User: The target is an Hpt domain-containing protein from Hyphomicrobiales: MLIHASFGAPELSSRIGDRHLAEEEHMAKNSAPAIPADETAPVDLAHLHRYTLGNAALDKEVLDLFRQTAPGYLDGLRSADESKAWVEAAHALKGSARAIGAWKVGLIAERLERLPGGPAGVEKPGLIEELAAALAVVDRFIAVLPAPD

The starting binder is an antibody Fv: VH: DVQLQESGPSLVKPSQTLSLTCSVTGDSTEFDSWSWIRKFPGNRLEYMGYVLFFGITSYNPSLKSRISITRDTSKNQYYLDLNSVTTEDTATYYCANDFDGYWGQGTLVTVSA VL: DIVLTQSPATLSVTPGNSVSLSCRASQSVNPFLHWYQQKSHESPRLLIKAANIRLSGIPSRFSGSGSGTDFTLSINSVETEDFGMYFCQQSYTHPPTFGGGTKLEIK

The two are predicted to dock like this:
């Protein structure tokens, strides 16, 4: 499936003060999908359904795999002490979250990827707690989804 | 951005297996689903199958018993095998990442005795 | 499988004029309807996803609209580079399917 070696090369952009605007501009360029009823849900299920090319059984399998793999990416960010390991973990989580439509997790992961100072950044502890909270919300959301027919 | 290139034989005999390679180069992009799609004479397009970031595959039911899609992440390649081909499998074969909409150039495969 | 019917099959237009291309689905697919362009000797290119979301880098003269079973791709003030084939594609129900295409050609 994935053809990117190690989920691709990291792309770092660290500028204090510009990070929030860059993230908003990026999201604005990728206009939100046509409005489903639960656009603000922890997982954008319309996007997920497009990702699986309309395969409802795969929607569930991909969500289950995200639940199984995301804790490892979070642990990787907590334990990273060098820029390479830091960016790799943040990039993998960002990509996984965007694949399934967990937009908030993706946004926080991108902020971590671009964090000034990276694993030594002053804002790291706060962002890691935001990430952990967002992942917990996604996990609970997935846990209560009805089984596909 | 991502660039995709199909490679493999241009001529295959009926009853044999058609095997194609998709080579991916360029900068990393968003994670996506990776597909094989073919275009028949007369411009009819058909999704054949895909492989997802997590390694899950899915195939068009019309091809399910004949198709296999695999990948080699160390080479940035994914592959199509289509068994037991007939002349009706003559088409231009594309690999693509579906979410971002980048396709390869396509490779024409003719099935002929 | 969901059948997508595109019309017209061929559309001749003088550059500078505006056109609309139709895609009708055999059942509701909203918003999982996407538009591709394929120019001669080029690979297909995704223009619009989810009925009306233009991809980055696609000129603003392209827009998508519609819902349910009826979808439209509009090209305002056609330019000479726009001639080629246009396909709609659905990802509402597996397997994904494509329309038969509309050829946009110079009048």
């Amino acid at each position: 499936m994935l053809i990117h070696a190690s989920f691709g090369a990291p792309e770092l952009s660290s500028r204090i003060g510009d990070r929030h605007l860059a993230e908003e501009e990026h999201m604005a360029k990728n206009s939100a999908p046509a409005i489903p009823a639960d656009e603000t849900a922890p997982v954008d299920l319309a996007h997920l359904h497009r990702y699986t090319l309309g395969n409802a059984a795969l929607d569930k399998e991909v969500l289950d795999l995200f639940r199984q793999t995301a804790p490892g990416y979070l642990d990787g960010l907590r334990s990273a002490d060098e820029s390479k390991a830091w960016v790799e973990a943040a990039h993998a989580l960002k990509g996984s979250a965007r694949a399934i439509g967990a937009w908030k997790v993706g946004l926080i992961a991108e902020r971590l990827e671009r964090l000034p100072g990276g694993p030594a950044g002053v804002e790291k502890p706060g962002l890691i707690e935001e990430l952990a909270a967002a992942l917990a919300v996604v996990d609970r959301f997935i846990a209560v989804l009805p089984a596909p027919d | 951005d991502v660039q995709l290139q199909e490679s493999g034989p241009s001529l295959v005999k009926p009853s044999q297996t058609l095997s194609l390679t998709c080579s991916v180069t360029g900068d990393s992009t968003e994670f996506d689903s990776w597909s094989w799609i073919r275009k028949f004479p007369g411009n009819r397009l058909e999704y054949m199958g895909y492989v997802l970031f997590f390694g899950i595959t899915s195939y068009n039911p019309s091809l399910k018993s004949r198709i296999s899609i695999t990948r080699d992440t160390s080479k940035n390649q994914y592959y199509l095998d289509l068994n037991s081909v007939t002349t009706e499998d003559t088409a231009t074969y594309y690999c693509a990442n579906d979410f971002d909409g980048y396709w390869g150039q396509g490779t024409l495969v003719t099935v002929s005795a | 499988d969901i059948v997508l019917t595109q019309s017209p099959a061929t559309l001749s237009v003088t550059p500078g004029n505006s056109v609309s291309l139709s895609c009708r689905a055999s059942q509701s697919v909203n918003p999982f309807l996407h538009w591709y362009q394929q120019k001669s000797h080029e690979s297909p290119r995704l223009l619009i996803k989810a009925a009306n979301i233009r991809l980055s880098g696609i000129p603003s003269r392209f827009s998508g609209s519609g819902s349910g079973t009826d979808f439209t791709l509009s090209i305002n003030s056609v330019e000479t580079e726009d001639f080629g084939m246009y396909f709609c594609q659905q990802s509402y129900t597996h397997p994904p399917t494509f329309g038969g295409g509309t050829k946009l050609e110079i009048k």

How does it sit?

Advisor: Every structure and effect here is computed, with no binding measurements behind it. Numbering runs sequentially along each chain; residues marked VH or VL are the binder's, and the rest are the target's.

Both chains gather around the target's Arg50 to Asn55, where a helix runs into a loop. VH Tyr47, VH Tyr50 and VL Pro96 help enclose Leu53, while VH CDR-H2 extends across Leu58 and Leu65.

User: VH Ser28 grazes His91. Before I order VH p.Ser28Glu, is it predicted to hurt binding?

Advisor: No, it is essentially neutral in the model. The pose shifts, but glutamate also only grazes His91, so this edge position probably contributes little. A candidate is carried forward only if it improves, so the starting design stays.

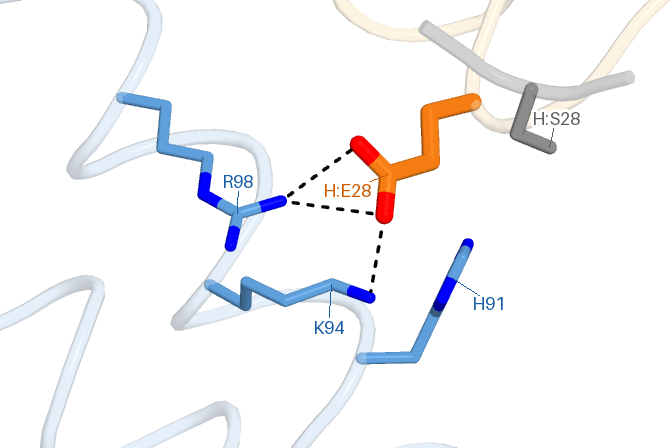
VH p.Ser28Glu near target His91, Lys94 and Arg98, with the old side chain gray, the new one orange and target residues blue. In every panel, a dashed line is a polar contact in that particular model; the text counts only contacts that most of the models share.

User: VH Ser33 lies against Tyr51, VH Tyr50 hydrogen-bonds to Thr52's backbone and touches Leu53 and Leu58, and VH Phe54 meets Leu65. True or false: VH p.Ser33Phe/p.Tyr50Ile/p.Phe54Arg weakens predicted binding.

Advisor: False; it is predicted to bind about as well. Phenylalanine keeps Tyr51, isoleucine keeps only Leu53, and arginine finds no stable partner. The Fv sits differently, which may offset those losses.

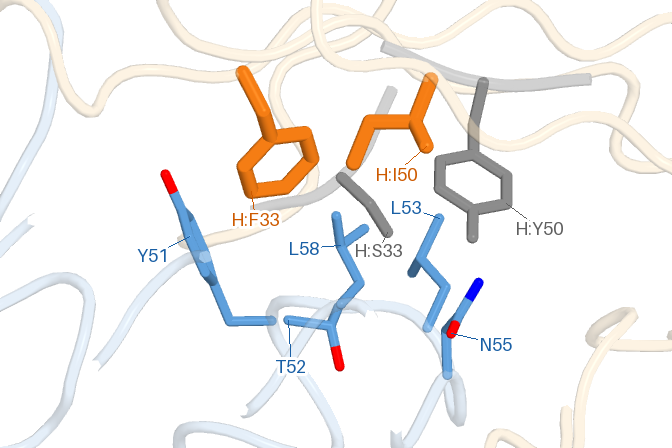
VH p.Ser33Phe/p.Tyr50Ile beside target Tyr51, Thr52, Leu53 and Leu58.

User: VH Phe54 touches Leu65, while VH Trp34 and VH Gly55 have no lasting target contact. Would VH p.Trp34Phe/p.Phe54Pro/p.Gly55Ser be expected to raise or lower binding?

Advisor: Neither, most likely. Proline still meets Leu65 and the other two remain uninvolved, suggesting that this contact needs no aromatic ring.

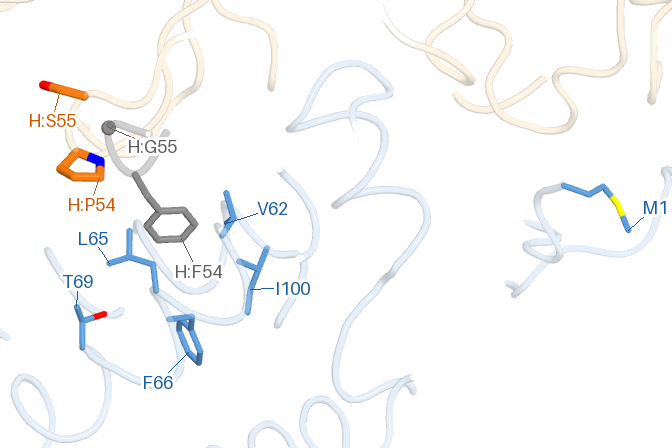
VH p.Phe54Pro/p.Gly55Ser near target Val62, Leu65 and Thr69.

User: How does predicted binding shift, if at all, with VH p.Phe54Leu alone, at that same Leu65 contact?

Advisor: It shifts upward in the model, making this the best design so far. Leucine keeps Leu65 and may fit it more comfortably. VH Phe31 gains a backbone hydrogen bond to Tyr51, but that also appears in neutral candidates, so the contacts don't fully explain the gain.

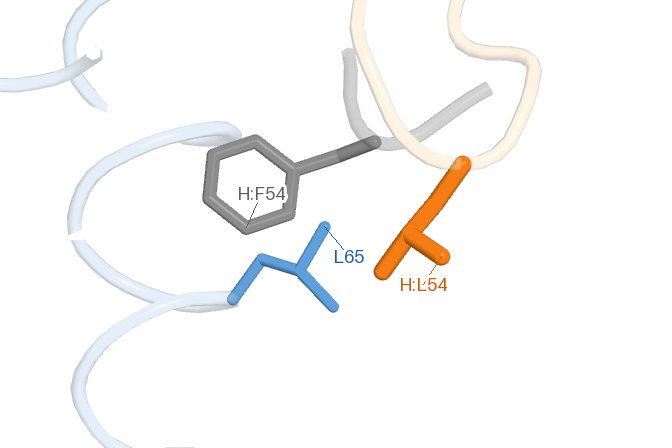
VH p.Phe54Leu against target Leu65.

User: VL Ser91 and VL Pro96 flank Leu53, and VL Tyr92 makes a backbone hydrogen bond to His49. Would VL p.Ser91Phe/p.Tyr92Thr/p.Pro96Leu hurt the modelled grip?

Advisor: Yes, predicted binding weakens severely, and no reliable pose emerges. Larger side chains may crowd Leu53, or losing proline may reshape CDR-L3, but no single mutation can be blamed.

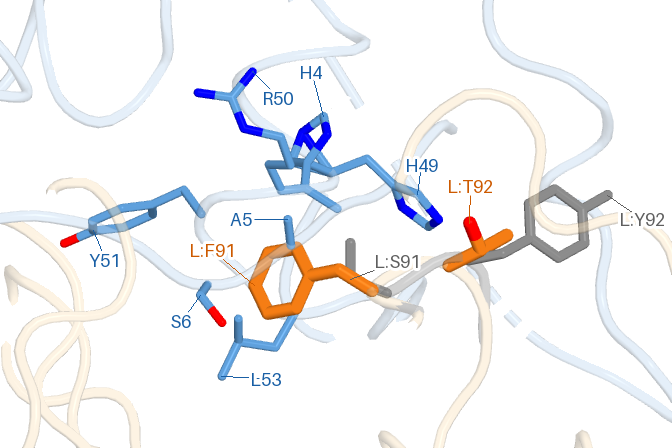
VL p.Ser91Phe/p.Tyr92Thr laid onto the earlier pose, near target His49, Arg50 and Leu53.

User: VH Thr29 just brushes His91. Does VH p.Thr29Arg make the binder stick better in the model?

Advisor: No, predicted binding gets worse. Arginine reaches Ala5 and Ser6 near the target's N-terminus as the pose moves. Neither offers a countercharge, so these contacts may not repay confining a long, charged side chain.

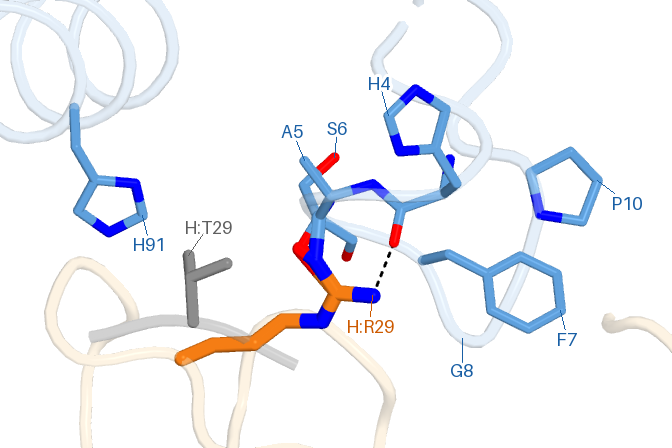
VH p.Thr29Arg with target Ala5, Ser6 and His91.

User: VH Ile56 rests on Leu58, Glu61 and Leu65. Before I order VH p.Ile56Asn, does the model say it hurts?

Advisor: Yes, predicted binding suffers badly, and the model cannot place the Fv with confidence. A polar amide is probably a poor substitute for isoleucine against two leucines.

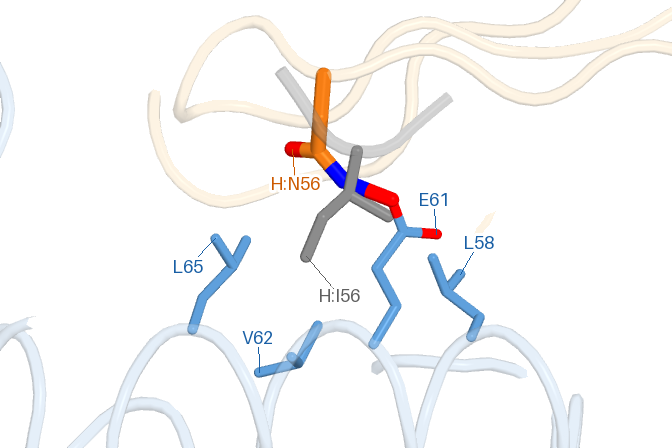
VH p.Ile56Asn near target Leu58, Glu61, Val62 and Leu65.

User: VH Phe99 leans on His47. True or false: with VH p.Phe99Tyr, predicted binding falls below the best design so far.

Advisor: True, it is expected to bind less well. Tyrosine holds no consistent target contact in the shifted pose. Its added hydroxyl may be hard to accommodate where the plain ring sits.

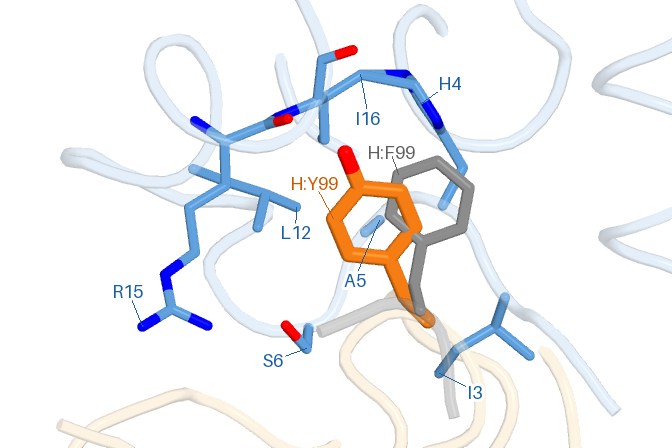
VH p.Phe99Tyr near target Leu12, Arg15 and Ile16.

User: VL His94 touches Asn55 and shares a backbone hydrogen bond with Gly54. Would VL p.His94Tyr be expected to raise or lower binding?

Advisor: Neither; predicted binding is about unchanged. Tyrosine lies against Leu53 and Asn55 without the Gly54 bond, plausibly an even trade.

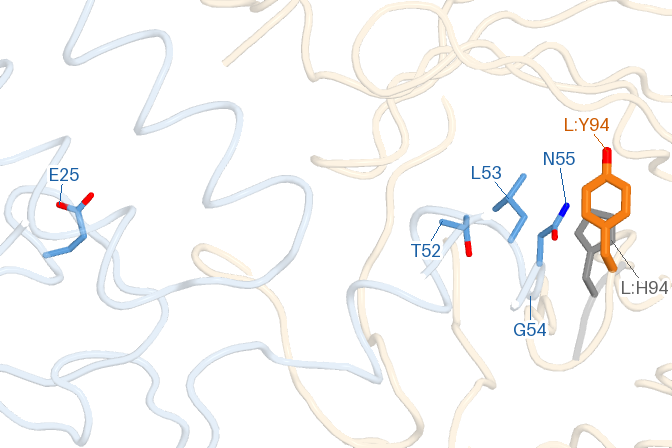
VL p.His94Tyr beside target Leu53, Gly54 and Asn55.

User: VH Phe31 covers Ala92, Gly95 and Ser96, with a backbone hydrogen bond to Tyr51. VH Ser33 touches Tyr51, and VL Asn30 skims Ala34. How does predicted binding shift with VH p.Phe31Trp/p.Ser33Thr plus VL p.Asn30Ile?

Advisor: Upward in the model, and this becomes the best design so far. Tryptophan keeps phenylalanine's contacts, threonine hydrogen-bonds to Tyr51's backbone and touches Leu53, and isoleucine only skims Ala32. VH Phe53 also reaches Ile100. A broader ring over small helix residues and the new hydrogen bond could both help, but the credit cannot be divided.

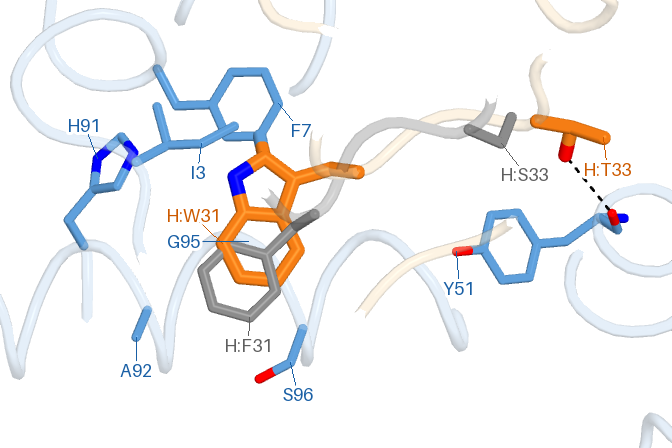
VH p.Phe31Trp/p.Ser33Thr with target Tyr51, Ala92, Gly95 and Ser96.

User: VH Ile56 now sits on Leu58 and Leu65. Would VH p.Ile56Phe hurt the modelled grip?

Advisor: Yes, predicted binding weakens greatly. Phenylalanine keeps both leucines and adds Val62, but VH Trp31 loses Ala92, Gly95 and its Tyr51 bond. The ring seems to push the Fv out of place. Together with the asparagine result, this suggests that both shape and hydrophobicity matter here.

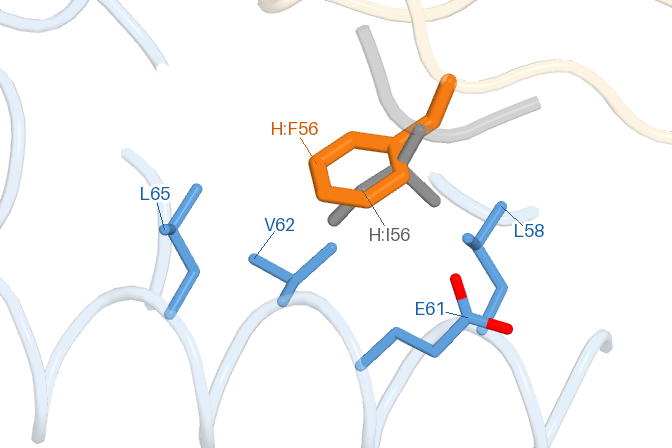
VH p.Ile56Phe against target Leu58, Val62 and Leu65.

User: VL Ile30 grazes Ala32; VH Gly55 and VL Pro31 have no regular target partner. Does VH p.Gly55Gln plus VL p.Ile30Leu/p.Pro31Tyr improve predicted binding?

Advisor: No, it makes predicted binding much worse. None of the new residues engages the target steadily, and VH Phe53 loses Ile100 and its backbone bond to Tyr51. Replacing glycine or proline may alter loop shape, though serine at VH 55 is tolerated in an earlier combination and the cause stays uncertain.

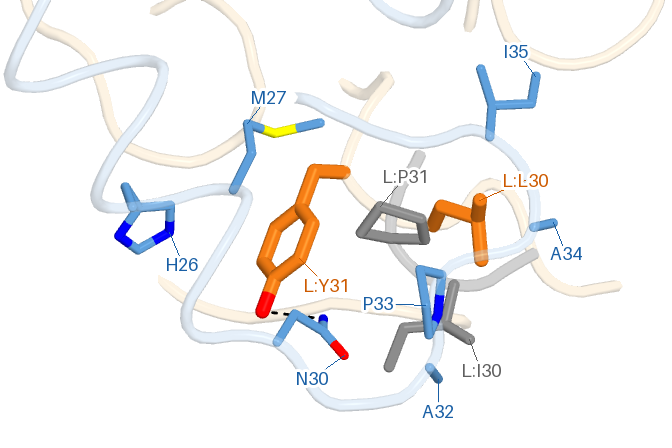
VL p.Ile30Leu/p.Pro31Tyr near target Ala32, Pro33 and Ala34.

User: Framework residue VL Lys49 forms a salt bridge with Glu23 and sits close to Arg50. Before I order VL p.Lys49Glu, is it predicted to hurt?

Advisor: No, it actually helps in the model, and becomes the best design so far. Glutamate forms salt bridges with Arg19 and Arg50. Turning repulsion into attraction apparently outweighs giving up Glu23.

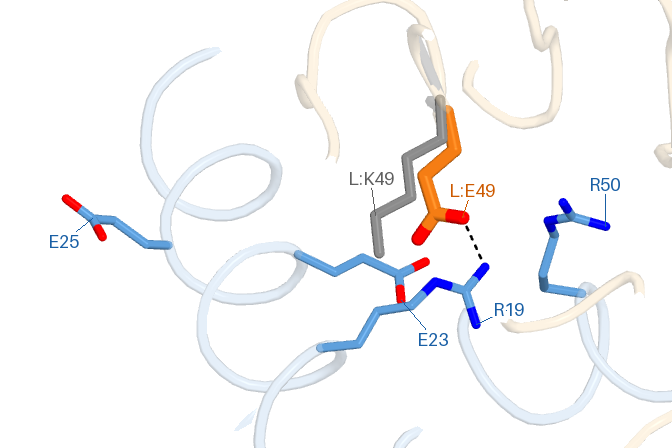
VL p.Lys49Glu among target Arg19, Glu23 and Arg50.

User: VL Ile53 lightly touches Ala22. True or false: VL p.Ile53Thr lowers predicted binding.

Advisor: False; it is expected to bind about as well. Threonine has no stable contact and VH Phe99 loses Arg19, suggesting that these touches count for little.

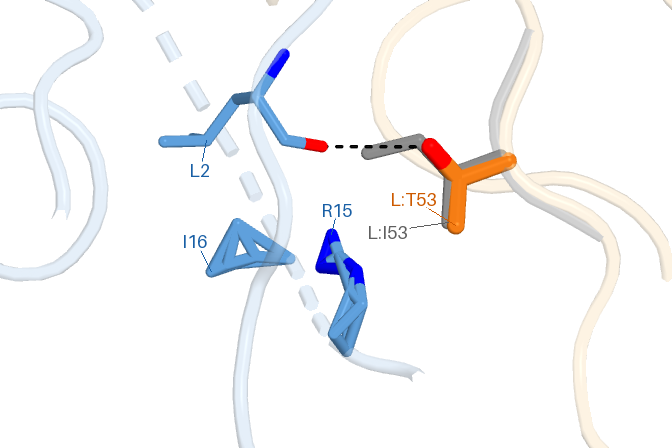
VL p.Ile53Thr near target Leu2, Arg15 and Ile16.

User: VH Ser58 hydrogen-bonds to Asn55. Would VH p.Ser58Tyr be expected to raise or lower binding?

Advisor: Lower it sharply, by the predictions. Tyrosine loses that bond and merely brushes Asn55 and Leu58. VH Leu52 also leaves Leu58, and VH Asp98 loses its backbone bond to Arg50. The ring is probably too large for a spot that suits serine.

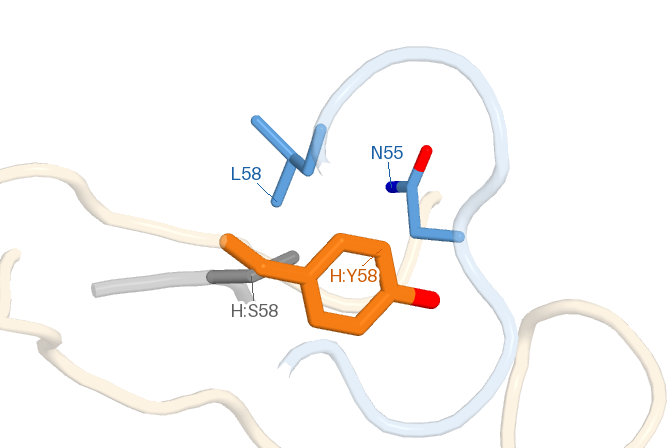
VH p.Ser58Tyr beside target Asn55 and Leu58.

User: VH Thr33 bonds to Tyr51's backbone and touches Leu53; VH Glu30 and VL Asn52 currently lack firm target contacts. How does predicted binding shift with VH p.Glu30Pro/p.Thr33Ile plus VL p.Asn52Ser?

Advisor: Steeply downward in the model. Isoleucine touches Tyr51 but has no hydroxyl to bond with, proline stays uninvolved, and serine grazes His26. VH Trp31 slides off Ala92, and VH Phe53 loses its Tyr51 bond. The missing hydroxyl or a proline-distorted CDR-H1 could be responsible.

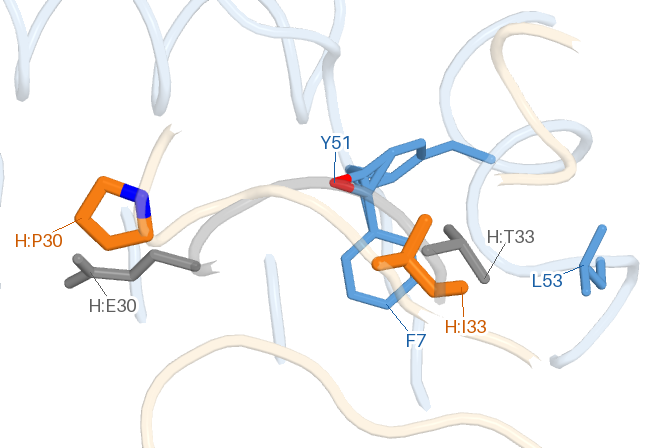
VH p.Glu30Pro/p.Thr33Ile near target Phe7, Tyr51 and Leu53.

User: VH Trp31 covers Ala92, Gly95 and Ser96, VH Thr33 touches Leu53, and VH Phe53 contacts Tyr51, Val62, Ala99 and Ile100. All three hydrogen-bond to Tyr51. Would VH p.Trp31Tyr/p.Thr33Ser/p.Phe53Leu hurt the modelled grip?

Advisor: Yes, predicted binding weakens. Tyrosine loses Ala92, serine loses Leu53 and its hydrogen bond, and leucine trades Ala99 and Ile100 for Ser96. Three smaller side chains probably fill this surface less completely, though their separate effects are unknown.

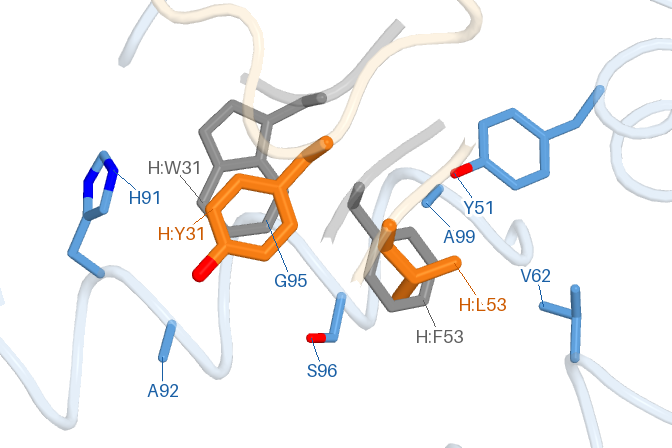
VH p.Trp31Tyr/p.Phe53Leu with target Tyr51, Val62, Ala92, Ser96 and Ala99.

User: Which design is best overall?

Advisor: The one carrying VH p.Phe31Trp/p.Ser33Thr/p.Phe54Leu and VL p.Asn30Ile/p.Lys49Glu. It is predicted to bind far better than the start, with a confidently modelled interface.

Its sequence is: VH: DVQLQESGPSLVKPSQTLSLTCSVTGDSTEWDTWSWIRKFPGNRLEYMGYVLFLGITSYNPSLKSRISITRDTSKNQYYLDLNSVTTEDTATYYCANDFDGYWGQGTLVTVSA VL: DIVLTQSPATLSVTPGNSVSLSCRASQSVIPFLHWYQQKSHESPRLLIEAANIRLSGIPSRFSGSGSGTDFTLSINSVETEDFGMYFCQQSYTHPPTFGGGTKLEIK

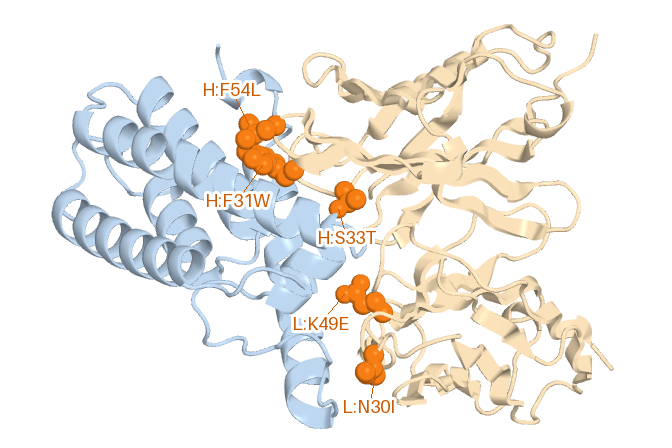
The final complex, with the target pale blue, the binder pale orange and side chains differing from the start as orange spheres.

User: What does this target want from a binder?

Advisor: The predictions favor a close fit around Tyr51 to Asn55, with small, polar VH Ser58 bonding to Asn55 and VL Ser91 and VL Pro96 retained beside Leu53. Leu58 and Leu65 suit branched aliphatic partners, VH Ile56 and VH Leu54. Arg19 and Arg50 suit an acid at VL 49, and His47 suits phenylalanine over tyrosine at VH 99.

On evidence from combined mutations only, they also favor VH Trp31 over the Ala92 to Ser96 helix, VH Phe53 reaching Ile100, and VH Thr33 bonding to Tyr51's backbone.

They argue against asparagine or phenylalanine at VH 56, a bulky ring at VH 58 and arginine at VH 29. Changing several loop residues at once is also risky, even where they hardly touch the target.